# Fitting a nanobody to a flatworm polysaccharide biosynthesis domain protein

Burying leucines is favorable, but burying charges without partners is costly, and this site puts the two close together. The target, a polysaccharide biosynthesis domain-containing protein from a flatworm, presents leucine-rich helices and loops interspersed with lysine, arginine and aspartate. A nanobody has to cover the nonpolar surface while accommodating those charged neighbors.

Target sequence: MPPELELCWATKAYQHAEIHFNLLCALPDTRLLKLTSLDDVIYQRFEEIFNGMELKSMDELQLKSESSKATWRDFCNEFKEKVDDFNFATLLRLDASKGYDATNTCIVPRIQFLTIEIARNRRGLNDTRTLQKYNKKIS

Starting nanobody: QVQLQESGGGLVQAGGSLRLSCAVSGITFSELQLYWYRQAPGKQRELVAIIRDDGSTYYADSAKGRFTISRDNTKNTVYLQMDNLKPEDTAVYYCNAILELYEYWGQGTQVTVSS

Predicted starting complex, target first:
């Protein structure tokens, strides 16, 4: 396994997280942020399958449980050929009121990240004012 | 390769109008959410307007009532019609496109509004 491939995915994951956080901080209301061309479909399916799921502060152990992984795998496969790079390793913030740091991130498939963040935006959990206090590193 | 090319900037008298264009290539234009930003000297880049793939729009307070964002999916082009221009509108205007958190920027076009 070449170490260059591991460094390449890590670089892309960090850049992806940086772009995401900069957008959350730059927009006056994160409801304005459209993450995919399929946001409405993704959110509708999320609401149908994951009714009542806690999104503000997520527990990594619960997220990685066997039942959770099985449900998410089926959900992600619905979007396999509809979302670019749907299964790429992607950094997800566990607590929506905080930024990307080592204690607040976990790795998920990209479609799972997109789904959770679309839902966070629609439910008002990505509060721009709160997140801007973590924005010292970027722009 | 995705490219965004702005055009239509220039020097205009206060009260005048300009129409900025941003031609997009290398990506499916109809799926994009498109943004206009501007940056005046010594200031932070600020959002001016958004147009979504469904045609819905948003305008910053500084742009409301004077600027109109529109898109033409047959020409892969987004526009910013700027009317009743004021000296404080002087800035470099940037076209920005985002899809699935892959972001693309144009190089910018200078707008200068003289008194």
């Amino acid at each position: 396994m070449p170490p260059e491939l591991e460094l390449c995915w890590a670089t892309k994951a960090y850049q992806h997280a940086e772009i995401h956080f900069n957008l959350l901080c730059a927009l006056p209301d994160t409801r304005l942020l459209k993450l995919t061309s399929l946001d409405d479909v993704i959110y509708q399916r999320f609401e149908e399958i994951f009714n009542g799921m806690e999104l503000k502060s997520m527990d990594e152990l619960q997220l990685k449980s066997e039942s959770s992984k099985a449900t998410w795998r089926d959900f992600c496969n619905e979007f396999k050929e509809k979302v670019d790079d749907f299964n790429f390793a992607t950094l997800l913030r566990l607590d929506a009121s905080k930024g990307y740091d080592a204690t607040n991130t976990c790795i998920v498939p990209r479609i799972q990240f997109l789904t959770i963040e679309i839902a966070r935006n629609r439910r008002g959990l990505n509060d721009t004012r709160t997140l801007q206090k973590y924005n010292k590193k970027i722009s | 390769q995705v490219q965004l090319q702005e055009s239509g900037g220039g020097l205009v008298q206060a009260g005048g109008s300009l129409r900025l264009s941003c031609a997009v290539s290398g990506i499916t234009f109809s799926e994009l959410q498109l943004y206009w930003y501007r940056q005046a000297p010594g200031k932070q880049r600020e959002l001016v307007a958004i147009i979504r793939d469904d045609g819905s729009t948003y305008y910053a307070d500084s742009a409301k009532g004077r600027f109109t964002i529109s898109r033409d999916n047959t020409k892969n082009t987004v526009y910013l019609q700027m009317d009743n221009l004021k000296p404080e509108d002087t800035a470099v205007y940037y076209c920005n496109a985002i899809l699935e958190l892959y972001e693309y920027w144009g190089q910018g076009t200078q707008v200068t509004v003289s008194s």

Every structure and change in binding described here comes from computation, and none has been observed experimentally. Numbering is sequential along each chain and follows no antibody scheme. Each trial mutates the nanobody and is compared with the incumbent, the best design up to that point.

## CDR2 and the target's leucine-lysine loop

Trial 1 makes D53E in CDR2, where the aspartate forms a salt bridge with target K34. The variant ranks worse, and the starting design remains the incumbent. No reliable pose emerges, but since the charge is unchanged, the extra methylene may put the carboxylate in a less useful place.

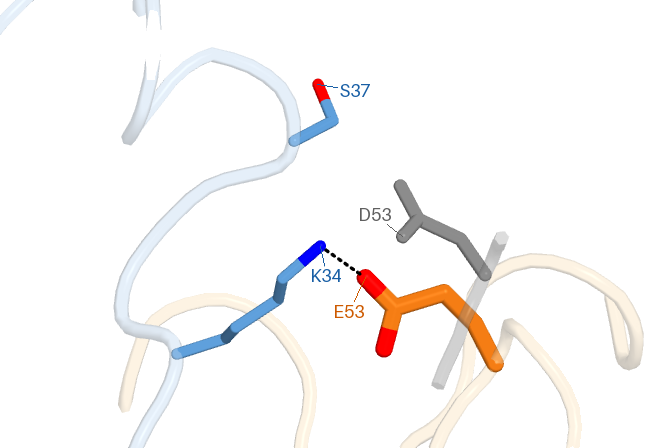
D53E beside target K34 and S37, with the old side chain gray, the new one orange and target residues blue. Here and below, any dashes link polar atoms that lie close in one sampled model; the description keeps to bonds found in a majority of the models.

In trial 2, Y58N replaces a CDR2 tyrosine that lies against target P28 and L32. This is a much poorer predicted binder and is set aside. Its placement is uncertain, though a short, polar amide seems an inadequate cover for proline and leucine.

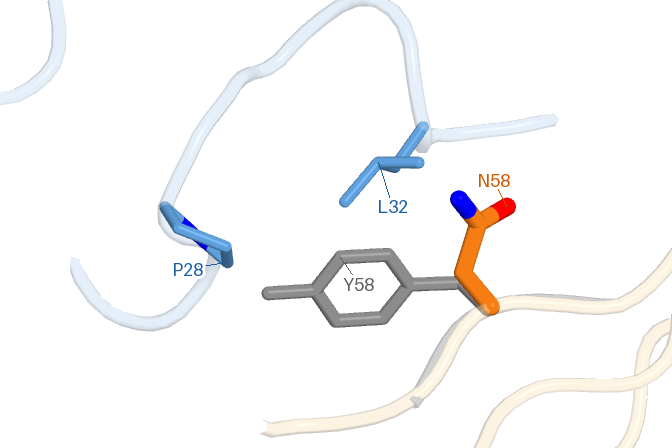
Y58N, laid onto the earlier design's pose, near target P28 and L32.

## CDR3 and the helical face

Binder L101 nestles among target H16, H20, L35 and F113, and trial 3 tests L101F. The mutation is predicted to be strongly deleterious. The model cannot settle on a complex; plausibly, the hollow is too confined for a rigid aromatic ring.

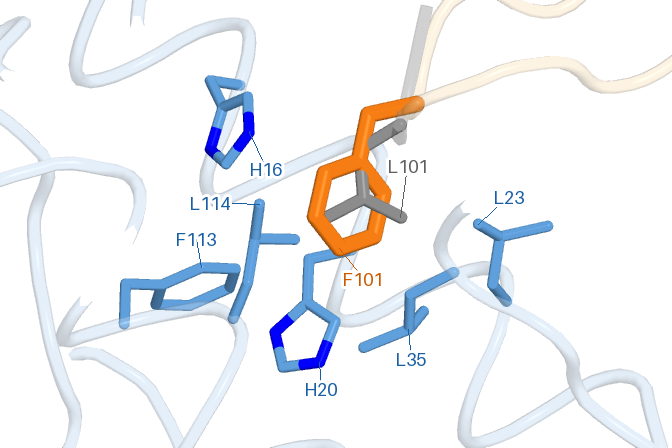
L101F among target H16, H20, L23, L35, F113 and L114.

Trial 4, E103D, shortens a glutamate that rests on target I19. It ranks far worse, with no dependable pose. A contact with isoleucine suggests that the glutamate's methylenes matter, and aspartate would both remove one and draw the charge toward the backbone.

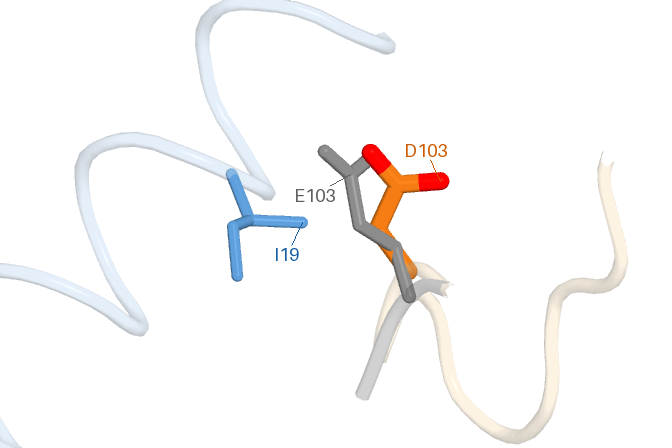
E103D, superposed on the earlier design's pose, next to target I19.

Trial 5 returns to the leucine held by target H16, H20, L35 and F113, this time with L101N. The variant is expected to be a much weaker binder, and the starting design still stands. Again the pose is unresolved. Asparagine roughly resembles leucine in shape, so the likely cost is burying a polar amide. With the phenylalanine result, this suggests that both size and hydrophobicity count.

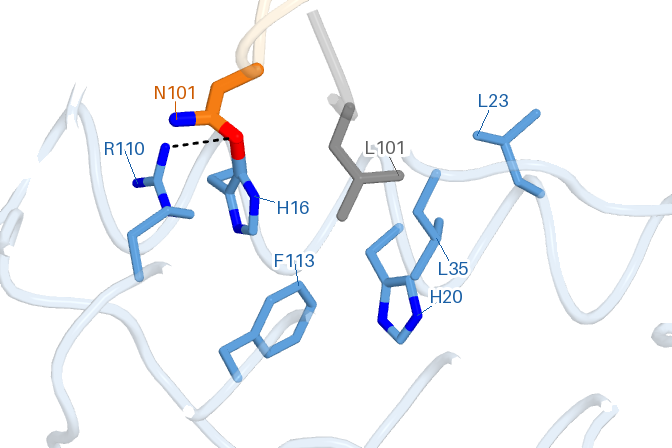
L101N surrounded by target H16, H20, L23, L35, R110 and F113.

In trial 6, I98L shifts the branch point of a side chain touching target L23. The result is far superior by the score and becomes the incumbent. L98 still meets L23, but the surroundings adjust: binder R52 now leans on target K34, D53 on target S37, and Y102 hydrogen-bonds to target R110. Meanwhile, binder Q33 loses its hydrogen bond to the K34 backbone, and E100 loses its salt bridge and backbone hydrogen bond to R110. Moving the branch outward may let the nanobody seat better, although these exchanges do not clearly account for so large a gain.

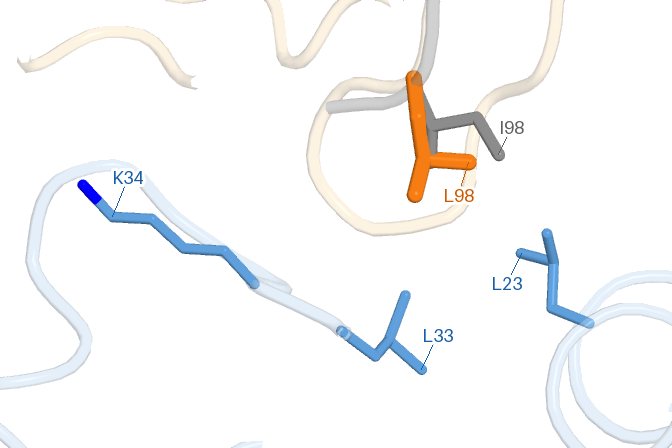
I98L with target L23, L33 and K34.

Next door, binder L99 only grazes target L35, and trial 7 introduces L99H. This is a better predicted binder, so the incumbent now carries I98L and L99H. The histidine hydrogen-bonds to target D84. A leucine with little to bury appears to have been traded for a polar group with a partner in reach.

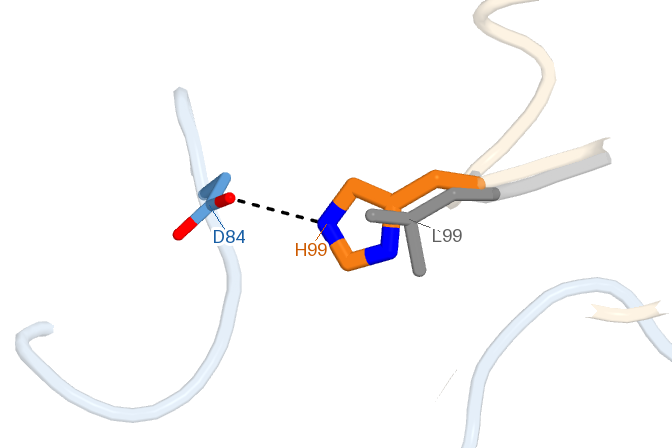
L99H and target D84.

## CDR1 and its neighbors across the site

Trial 8 combines Y35R and R52S. Binder Y35, in CDR1, brushes target L27 and L33, while R52 hydrogen-bonds to the backbone of target L32 and lies along K34. The pair ranks far worse and yields no trustworthy pose. A charge near the leucines could be responsible, as could serine's short reach, and the two cannot be separated here.

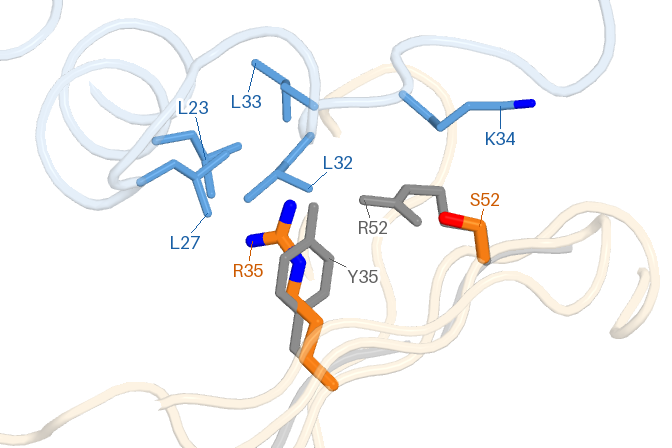
Y35R and R52S near target L23, L27, L32, L33 and K34.

Y35A, in trial 9, removes the ring that skims target L27 and L33. The mutation is predicted to be severely deleterious, and the complex is poorly defined. Such light contacts do not explain the loss. The tyrosine may fill space or brace the nanobody's own loops.

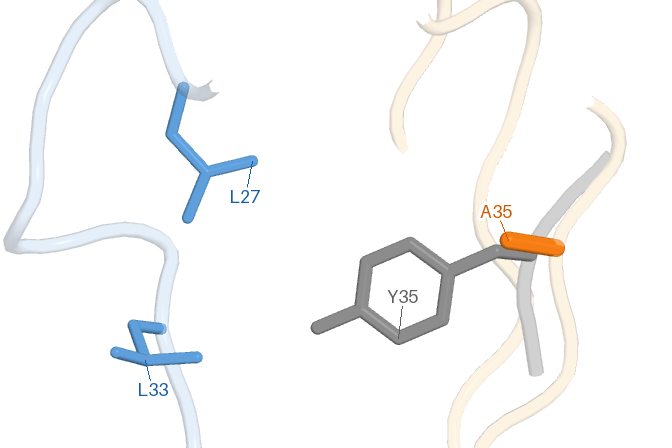
Y35A beside target L27 and L33.

Trial 10 pairs L98V with L101I in CDR3, changing the leucine on target L23 and the one among target H16, H20, L35 and F113. The variant is far inferior by the score. V98 keeps L23, but I101 retains only H16 and F113. Binder H99 also loses its bond to target D84, and binder E31 comes near that like-charged aspartate. Side chains branched close to the backbone may fill these spaces less well, though neither mutation can be blamed individually.

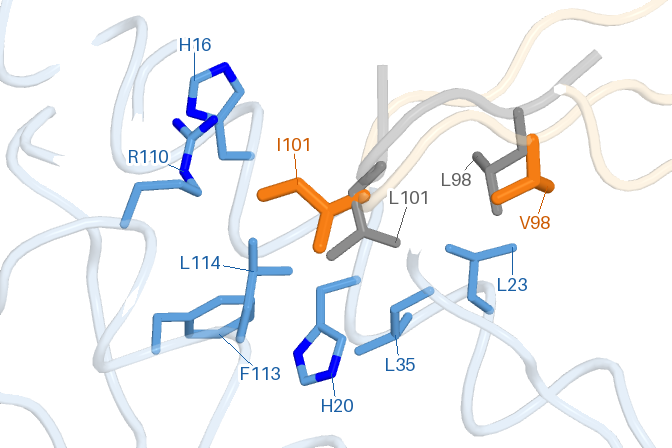
L98V and L101I with target H16, H20, L23, L35, R110, F113 and L114.

Trial 11 makes Y35F and D54N. The tyrosine has only glancing contact with target L27 and L33, and the CDR2 aspartate forms a salt bridge with target K34 in the incumbent. A much weaker binder is expected, so neither mutation is kept. F35 reaches target L23 and binder Q33 regains its bond to the K34 backbone, but N54 has no lasting contact. Binder D53 leaves target S37, H99 leaves target D84, and E100 loses a main-chain hydrogen bond with target L35. Removing the hydroxyl, the charge or both may have loosened this polar network.

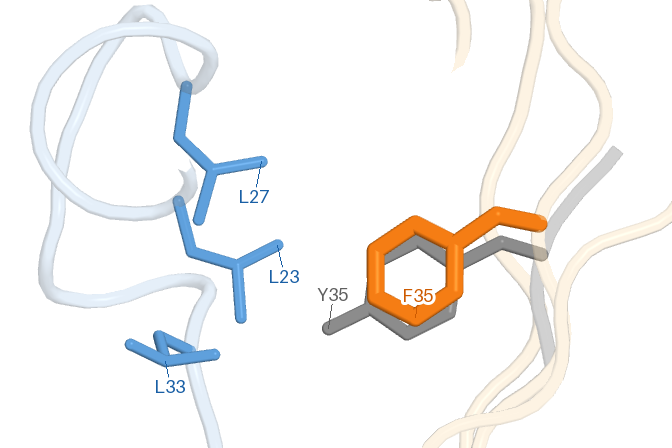
Y35F near target L23, L27 and L33.

## Around target K34 and L23

In trial 12, D53S removes an aspartate that pairs with target K34 and touches S37, while L98Y enlarges the leucine on target L23. The combination ranks far worse. Without a credible pose, the lost charge and crowding by the ring are both possible causes.

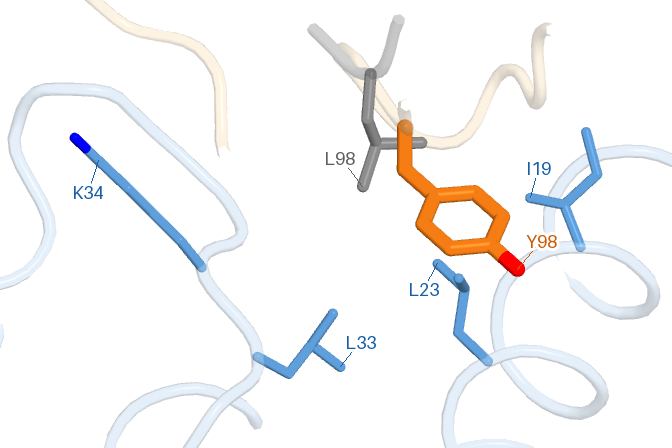
L98Y with target I19, L23, L33 and K34.

Trial 13 introduces R52E and D53P. The arginine contacts target K34 and the L32 backbone, and the aspartate engages target K34 and S37. This is a far poorer predicted binder, with no well-determined complex. Glutamate cannot donate a hydrogen bond to a backbone carbonyl, and proline removes a charge while constraining the loop, so either might disrupt CDR2.

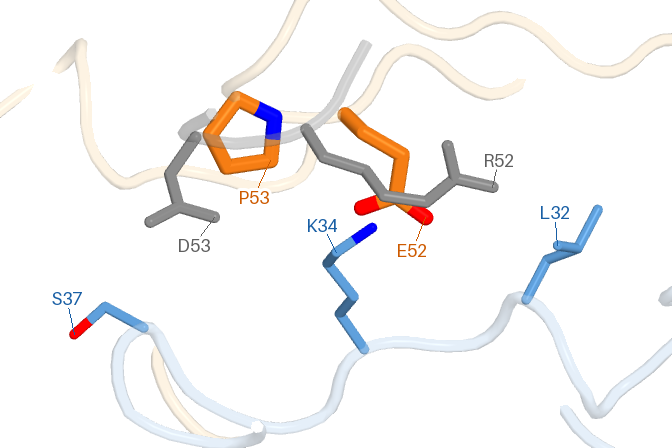
R52E and D53P beside target L32, K34 and S37.

Trial 14 combines R52N, at the arginine touching target K34 and the L32 backbone, with Y58M, at the tyrosine covering target P28 and L32. The pair is predicted to be beneficial and joins I98L and L99H in the incumbent.

N52 preserves the arginine's contacts without placing a positive charge beside the lysine. M58 keeps L32 and exchanges P28 for L27; unlike the asparagine tried there earlier, it offers a long nonpolar chain. Binder Y35 now packs against target L23 and I50 against target L27, and E100 recovers its backbone bond to target R110. Better coverage of the leucines may explain the gain, but it belongs to the two mutations jointly. It comes despite the loss of the salt bridge from binder D54 to K34 and the bond from H99 to D84, so neither appears indispensable.

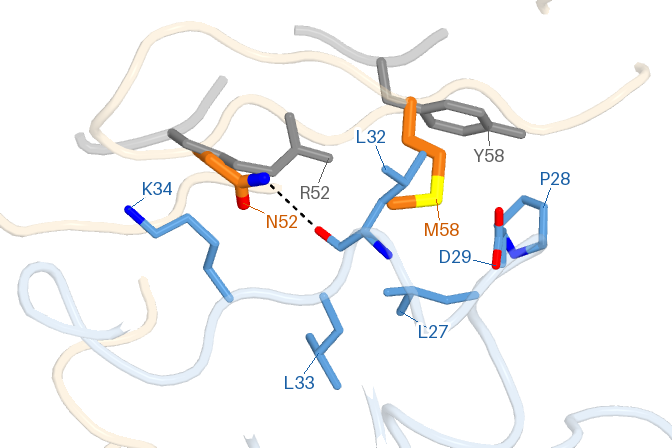
R52N and Y58M with target L27, P28, D29, L32, L33 and K34.

Trial 15 applies D53S alone, at the aspartate that bridges to target K34 and rests on S37. The variant ranks far worse and is dropped. S53 makes only faint contact with target T36 and S37. Binder D54 takes up a salt bridge with K34, evidently without making good the loss. Together with D53E, this suggests that the placement of the charge matters as well as its presence.

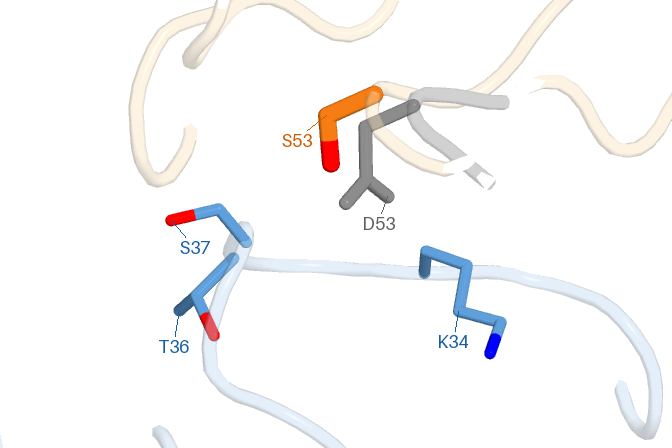
D53S near target K34, T36 and S37.

In trial 16, L98P replaces the leucine against target L23. The variant is expected to be a far weaker binder and cannot be placed with assurance. Proline shortens the side chain and removes a backbone NH, which could both uncover L23 and distort the base of CDR3.

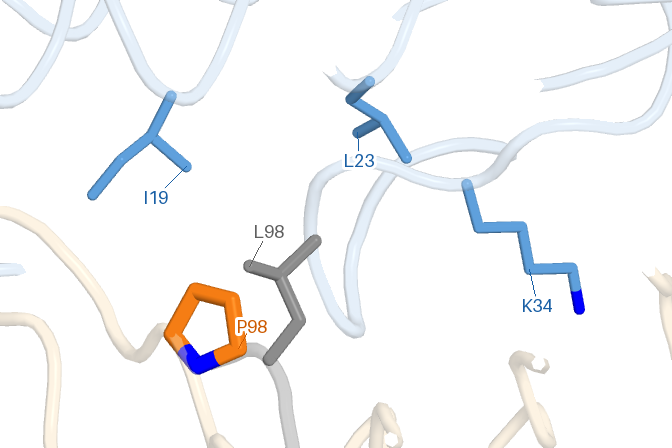
L98P with target I19, L23 and K34.

## What this target wants

The best design is the one from trial 14, carrying R52N, Y58M, I98L and L99H. It ranks far better than the starting nanobody, and its interface is modelled with confidence.

Final nanobody: QVQLQESGGGLVQAGGSLRLSCAVSGITFSELQLYWYRQAPGKQRELVAIINDDGSTMYADSAKGRFTISRDNTKNTVYLQMDNLKPEDTAVYYCNALHELYEYWGQGTQVTVSS

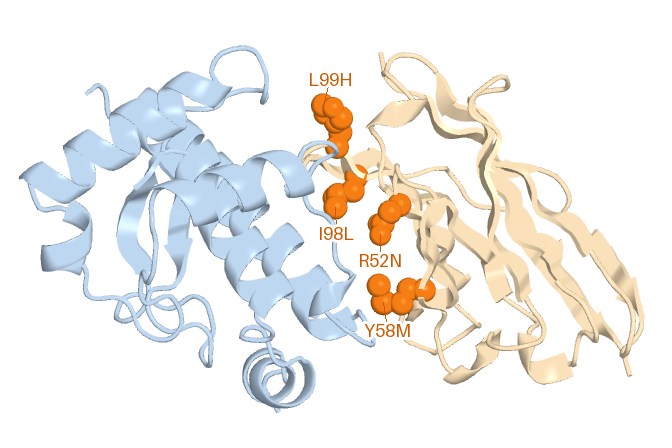
The final complex, with the target pale blue, the binder pale orange and side chains that differ from the start shown as orange spheres.

The predictions favor closely fitted nonpolar side chains: leucine at binder position 101 among target H16, H20, L35 and F113, and leucine at 98 against target L23. At 58 they favor a sizeable hydrophobic residue over target L32, with methionine alongside N52 the best combination tried. Tyrosine is worth keeping at 35, even where its contacts look slight.

Among the polar positions, they favor aspartate at 53 for target K34, a hydrogen-bond donor at 52 for the target L32 backbone, and glutamate's length at 103 over target I19. Histidine is preferred to leucine at 99, although its bond to target D84 does not persist. Binder E100 and Y102 both engage target R110, with E100 also bonding to the L35 and D84 backbones and Y102 to D85. Neither was mutated, so their importance is inferred from the model alone.

The predictions argue against phenylalanine or asparagine at 101, proline at 98, asparagine at 58, alanine at 35 and serine at 53. Even exchanging aspartate and glutamate, at 53 or 103, is predicted to weaken binding.